# Fitting a minibinder to an acidic, partly oily surface

How can a binder cover exposed hydrophobic side chains while also satisfying the negative charges beside them? This site on an MmcQ/YjbR family DNA-binding protein from Bacteroidota sets valine, phenylalanine and methionine among several aspartates, which are costly to shield from water without a polar partner.

Target sequence: MVDVHTFKTLALALPDTEELPHFDRASFRWKKKIFATLRESDSLGMVQLSLTDQDVFCAFDSGQAFYPVPNAWGKGGSTFVNLSLVREDMLADALNCAYQNLISKHTAKGKKK

Starting minibinder sequence: QISKSEIEEEILKELEIFFREQLKKAKNFEEAAEIAKFIVKIFPDPSVHKMARKLLREFEKKQ

The predicted pose of the binder on its target:
Amino acid sequence: MVDVHTFKTLALALPDTEELPHFDRASFRWKKKIFATLRESDSLGMVQLSLTDQDVFCAFDSGQAFYPVPNAWGKGGSTFVNLSLVREDMLADALNCAYQNLISKHTAKGKKK
Amino acid sequence: QISKSEIEEEILKELEIFFREQLKKAKNFEEAAEIAKFIVKIFPDPSVHKMARKLLREFEKKQ
């Protein structure tokens, strides 16, 4: 079980990140691009994972704490995190993976000279 | 060390050796990912999970 404060602390501990409002939730961004969100009203987190990481996180606990968003975004790697069920160490790892996924995509995009 | 990871370091090293051997048999990334998912289901430990992700990323970079 992880509270909202801990989620925000873990997300903002990643270098050069910021929290900004995004519709009905908090968003966590690097270079204005979202790697995670948190809907505080029901403690529902979301992390933008690569498909590889999504599969492995969802396999860890049989999809209880980590499960794909049930739409086209989930097929792209967007993954819900149930803060009532997730372990803090697993959440910290997932947030870092989402952050690194965003940085990786940014670096690959800049590689086309 | 109390409740974050319960697996011994020696056992984790043996699991890493096993996973590296299984990855040598994988023909593509999809097979490698299936092996990683299997290992984390059998050994539901955060250190094993982190190790499995590390090795799968190494495999991906070599593709």

All structures and outcomes here are computed rather than measured, with each effect judged by comparing predicted interfaces. Every mutant is made from the incumbent, the best design so far, and compared with it.

## 1. Pro46Phe and Arg53Glu

In binder helix 3, Pro46 rests against target Arg87, Asp89 and Met90, while Arg53 lies on target Val56 and Phe57 and forms a salt bridge with Asp93. What do Pro46Phe and Arg53Glu do together?

Computed binding goes down, and the mutant has no reliably predicted placement. Glutamate may repel target Asp93, though the bulky phenylalanine could also contribute.

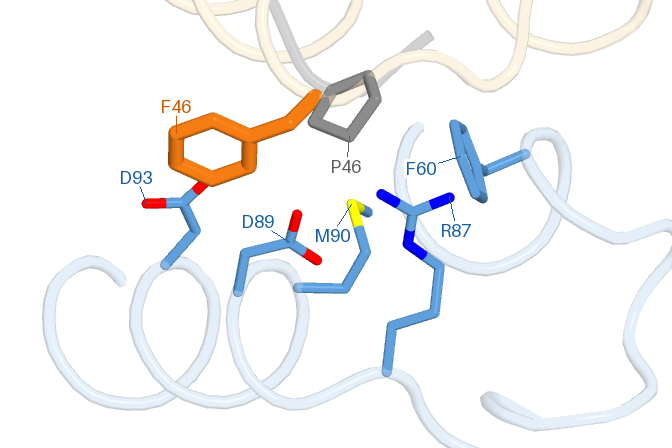
Pro46Phe overlaid on the incumbent's pose, with the old side chain gray, the new one orange, and target residues including Arg87, Asp89 and Met90 blue. These views use one predicted model apiece and draw its polar contacts as dashes; a bond that most other predictions lack is treated as absent in the text.

## 2. Val40Thr and Arg53Gln

Val40, in binder helix 2, contacts target Val56 and Ala59. How does the design fare when Val40Thr adds a hydroxyl there and Arg53Gln neutralizes the partner of target Asp93?

The calculation disfavors the pair and leaves the pose uncertain. A lost salt bridge and a more polar hydrophobic patch are both plausible costs.

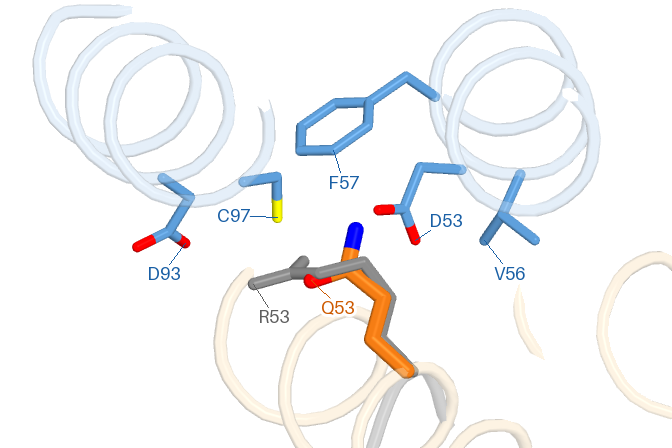
Arg53Gln overlaid on the incumbent's pose, near target Val56, Phe57 and Asp93.

## 3. Val40Glu and Arg53Gln

What if Arg53Gln comes instead with Val40Glu, placing a charge where valine meets target Val56 and Ala59?

This is a poorer predicted binder, with no dependable pose. A carboxylate probably suits those nonpolar neighbors badly, but the shared Arg53Gln could explain both this result and the previous one.

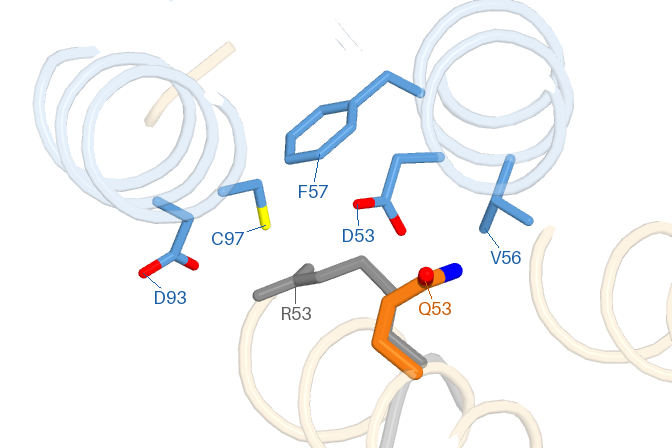
Arg53Gln superimposed on the earlier pose, beside target Asp53, Phe57 and Asp93.

## 4. Asp45Ser and Arg53Glu

The binder's loop residue Asp45 only grazes target Phe60. What follows when Asp45Ser removes its negative charge and Arg53Glu introduces one opposite target Asp93?

Computed binding falls, and no clear arrangement emerges. Removing a peripheral acid apparently cannot offset reversing the charge in a salt bridge.

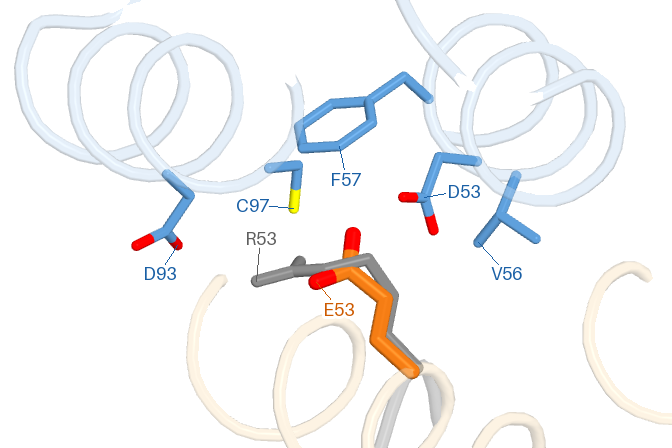
Arg53Glu laid over the earlier pose, with target Val56, Phe57 and Asp93.

## 5. Pro44Met

Pro44, in the same binder loop, scarcely reaches target Phe60. What does the longer, flexible side chain of Pro44Met change?

Computed binding goes up, and this mutant becomes the incumbent. Met44 lies against target Phe60 and Asp61, and binder Val40 now meets Phe60 too. The added reach probably helps cover the aromatic ring.

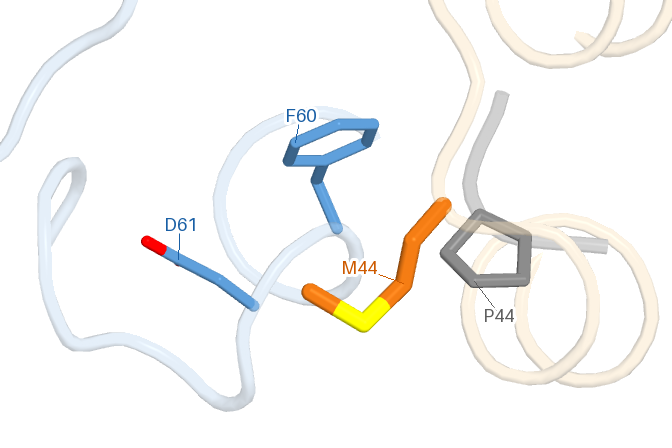
Pro44Met beside target Phe60 and Asp61.

## 6. Met44Trp and Arg53Gln

Met44Trp enlarges the side chain touching target Phe60 and Asp61. Arg53Gln shortens one that, in this incumbent, contacts target Val56 and Phe57 without a salt bridge. How does the combination compare?

It is strongly disfavored by the calculation, with no trustworthy pose. Tryptophan may be too bulky, but its effect cannot be separated from losing arginine.

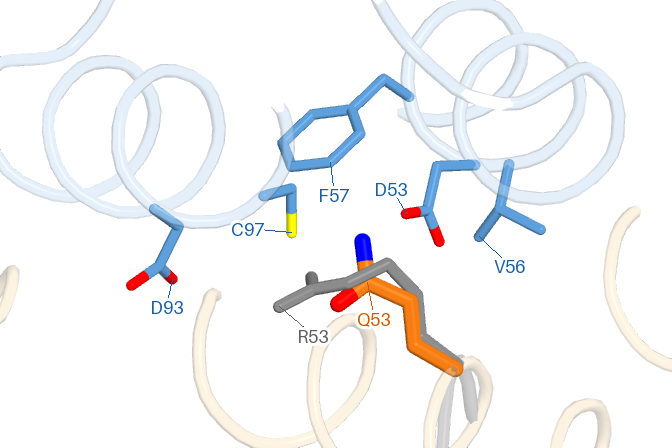
Arg53Gln placed on the incumbent's pose, near target Val56 and Phe57.

## 7. Pro46Gln and Arg53Glu

Pro46Gln offers an amide where proline meets target Arg87, Asp89 and Met90. What happens when it accompanies Arg53Glu, over target Val56 and Phe57?

Computed binding drops steeply, and the contacts cannot be read with confidence. Glutamate near the target's aspartates is a likely burden, and the start of helix 3 may also miss proline's rigidity.

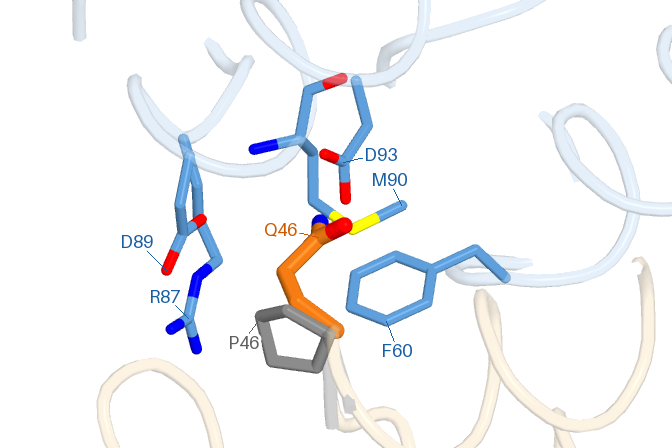
Pro46Gln overlaid on the earlier pose, beside target Arg87, Asp89 and Met90.

## 8. Val40Ala and His49Asn

Binder Val40 currently contacts target Phe60. Binder His49 hydrogen-bonds to the backbone of target Val56 and sits against Val56, Phe57, Phe60 and Met90. What comes of shrinking both, with Val40Ala and His49Asn?

The result is a far better predicted binder and the new incumbent. Asn49 keeps the backbone hydrogen bond and the contacts with target Val56 and Met90, while Ala40 only brushes the surface. Binder Arg53 gains contact with target Asp53, and binder Lys41 loses its packing against target Ala59. Smaller side chains may let the helices settle more comfortably, although neither mutation can be credited alone.

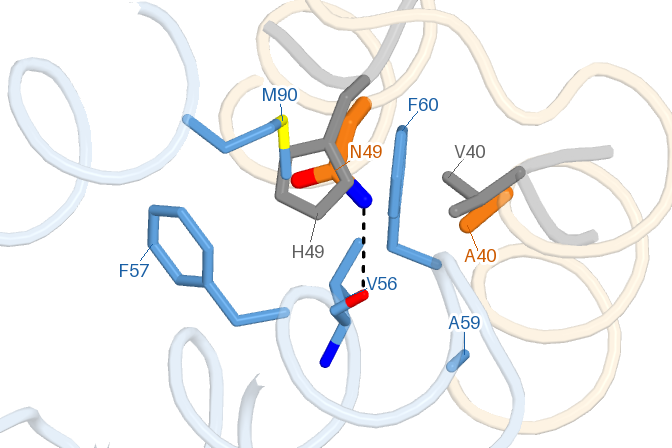
His49Asn and Val40Ala among target Val56, Phe57, Ala59, Phe60 and Met90.

## 9. Lys41Gln and Arg53Phe

Lys41, in binder helix 2, skims target Ala59, Phe60 and Ser62. Binder Arg53 now spans target Asp53, Val56 and Phe57 and pairs with Asp93. How do Lys41Gln and Arg53Phe fare?

The calculation strongly disfavors them and finds no convincing placement. Both remove positive charge near an acidic surface, a likely cost that an aromatic ring seems unable to repay.

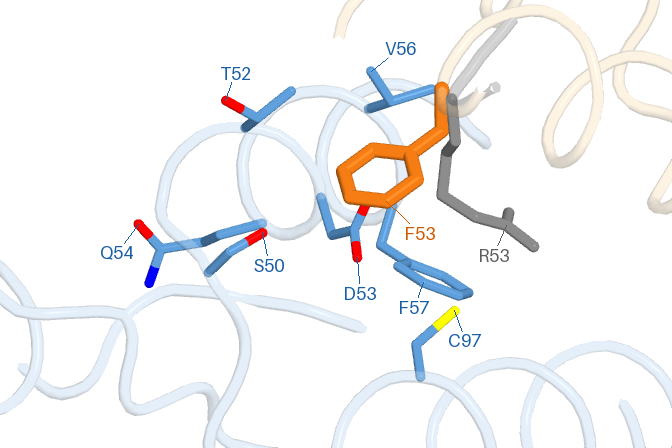
Arg53Phe superimposed on the incumbent's pose, near target Asp53, Val56 and Phe57.

## 10. Arg53Thr

What does Arg53Thr do by itself, putting a short, branched side chain in place of the one that reaches target Asp93?

Computed binding falls sharply, leaving the pose unresolved. Here the loss belongs to this position alone. Since mutants carrying glutamate, glutamine or phenylalanine there also lose, arginine's combination of length and positive charge probably matters.

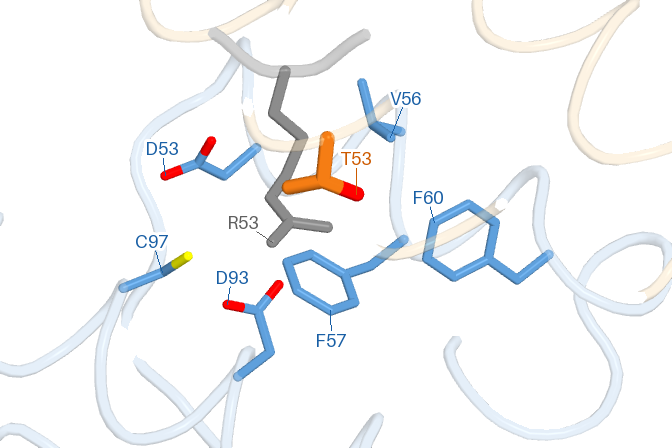
Arg53Thr with target Asp53, Val56, Phe57 and Asp93.

## 11. Leu56Ala and Glu60Tyr

Farther along binder helix 3, Leu56 leans on target Thr52, and Glu60 hydrogen-bonds to that threonine. What is the effect of Leu56Ala with Glu60Tyr?

This is a much poorer predicted binder. Ala56 hardly reaches Thr52, and Tyr60 makes no consistent target contact. Binder Phe29 also loses its packing on Thr52, and binder Lys50 its salt bridge to target Asp93, suggesting that loosening this edge disturbs the wider interface.

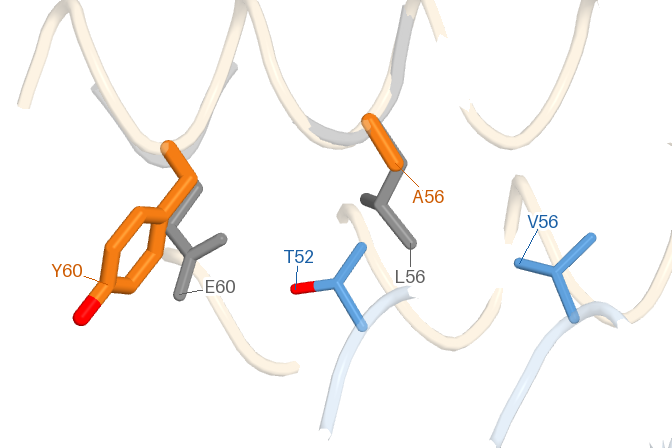
Leu56Ala and Glu60Tyr near target Thr52 and Val56.

## 12. Ala40Pro and Asp45Asn

Binder Ala40 lightly touches target Val56, Ala59 and Phe60, and binder Asp45 just reaches that phenylalanine. How does the interface respond to Ala40Pro and Asp45Asn?

Computed binding goes far down, with no settled pose. Proline lacks the backbone amide hydrogen and may distort helix 2, though Asp45Asn could share the blame.

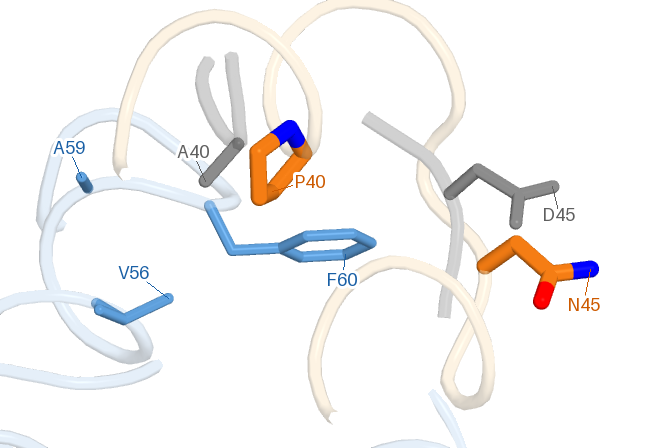
Ala40Pro and Asp45Asn with target Val56, Ala59 and Phe60.

## 13. Ala36Leu and Asp45Glu

Ala36, in binder helix 2, has only glancing contact with target Val56, as binder Asp45 does with target Phe60. What happens when Ala36Leu and Asp45Glu lengthen both?

The mutant is heavily disfavored by the calculation and cannot be placed reliably. The faint original contacts do not explain this, although crowding by leucine is possible.

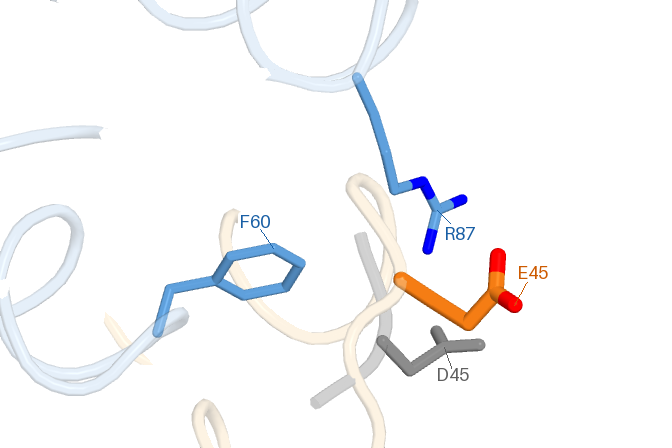
Asp45Glu near target Phe60 and Arg87.

## 14. Asn49His and Ala52Glu

Binder Asn49 hydrogen-bonds to the backbone of target Val56, a residue that Ala52, also in helix 3, grazes. Where do Asn49His and Ala52Glu lead?

They give a far poorer predicted binder, of uncertain pose. Restoring histidine may undo a closer fit, or glutamate may force charge against the valine.

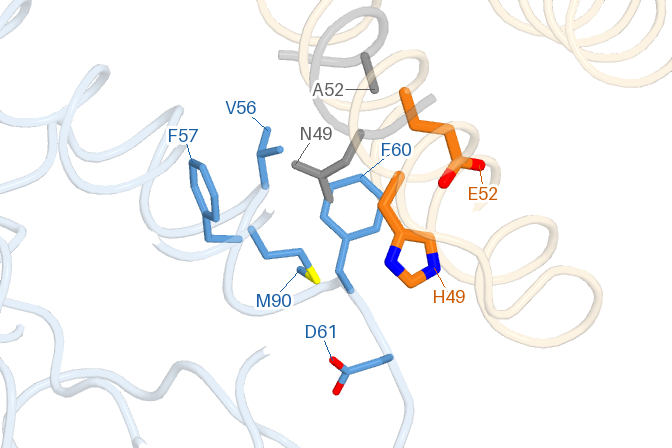
Asn49His and Ala52Glu among target Val56, Phe57, Phe60 and Met90.

## 15. Met44Ile

In the incumbent, binder Met44 rests on target Asp61. What difference does Met44Ile make, keeping the side chain hydrophobic but branching it?

Computed binding goes down, so methionine stays. Ile44 contacts target Phe60 instead of Asp61, suggesting that reach and flexibility matter here beyond hydrophobicity.

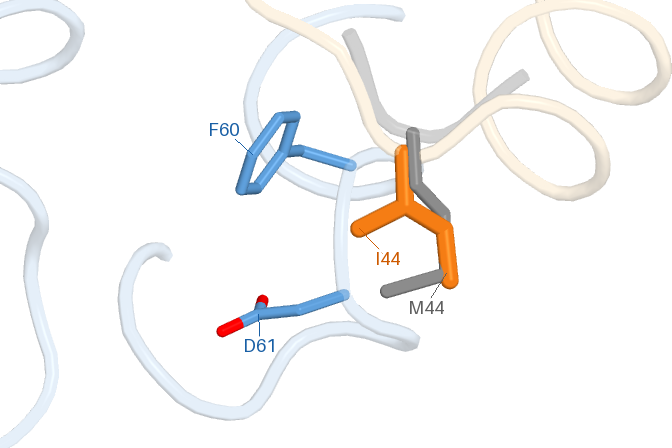
Met44Ile beside target Phe60 and Asp61.

## 16. Ile2Met and Phe29Tyr

Ile2, in the binder's N-terminal loop, has no persistent target contact, while Phe29 in helix 2 sits against target Thr52. What do Ile2Met and Phe29Tyr bring?

The calculation favors this mutant, which becomes the incumbent. Tyr29 hydrogen-bonds to target Thr52 and Asp55, and binder Ala40 settles against target Ala59. Met2 makes no lasting contact, so the new hydroxyl is the likelier cause, though it is not tested alone.

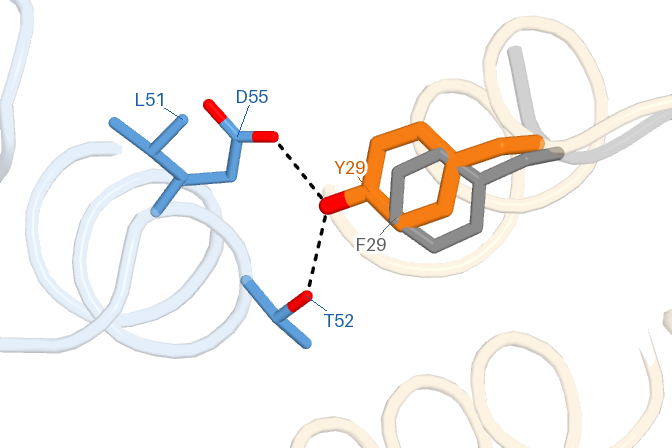
Phe29Tyr with target Leu51, Thr52 and Asp55.

## What this target wants from a binder

The best design overall carries Ile2Met, Phe29Tyr, Val40Ala, Pro44Met and His49Asn. It is a far better predicted binder than the starting design, with a confidently modelled interface.

Final sequence: QMSKSEIEEEILKELEIFFREQLKKAKNYEEAAEIAKFIAKIFMDPSVNKMARKLLREFEKKQ

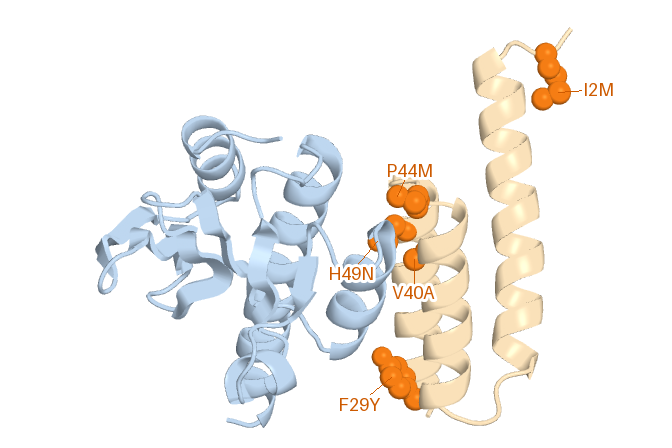
The final complex, with the target pale blue, the binder pale orange and the mutated side chains as orange spheres.

The predictions favor a helix 3 that presents positive charge to the target's aspartates. Binder Arg53 has the clearest support, lying across target Val56 and Phe57 while pairing with Asp93. Binder Lys50 and Arg57, never mutated here, form salt bridges with target Asp93 and Asp53, respectively.

Around the hydrophobic patch, the favored binder combines a small Ala40 with a compact Asn49 that hydrogen-bonds to the target backbone. It places a long, flexible Met44 against target Asp61 and keeps Pro46 by target Met90. At the other edge, it surrounds target Thr52 with nonpolar Leu56 and the hydrogen-bonding Tyr29 and Glu60.

The predictions argue against replacing binder Arg53 or putting isoleucine at position 44. Less certainly, because these mutations come in pairs, they discourage acids at binder positions 40 and 52, proline at 40, extra bulk at 36, and giving up the contacts with target Thr52.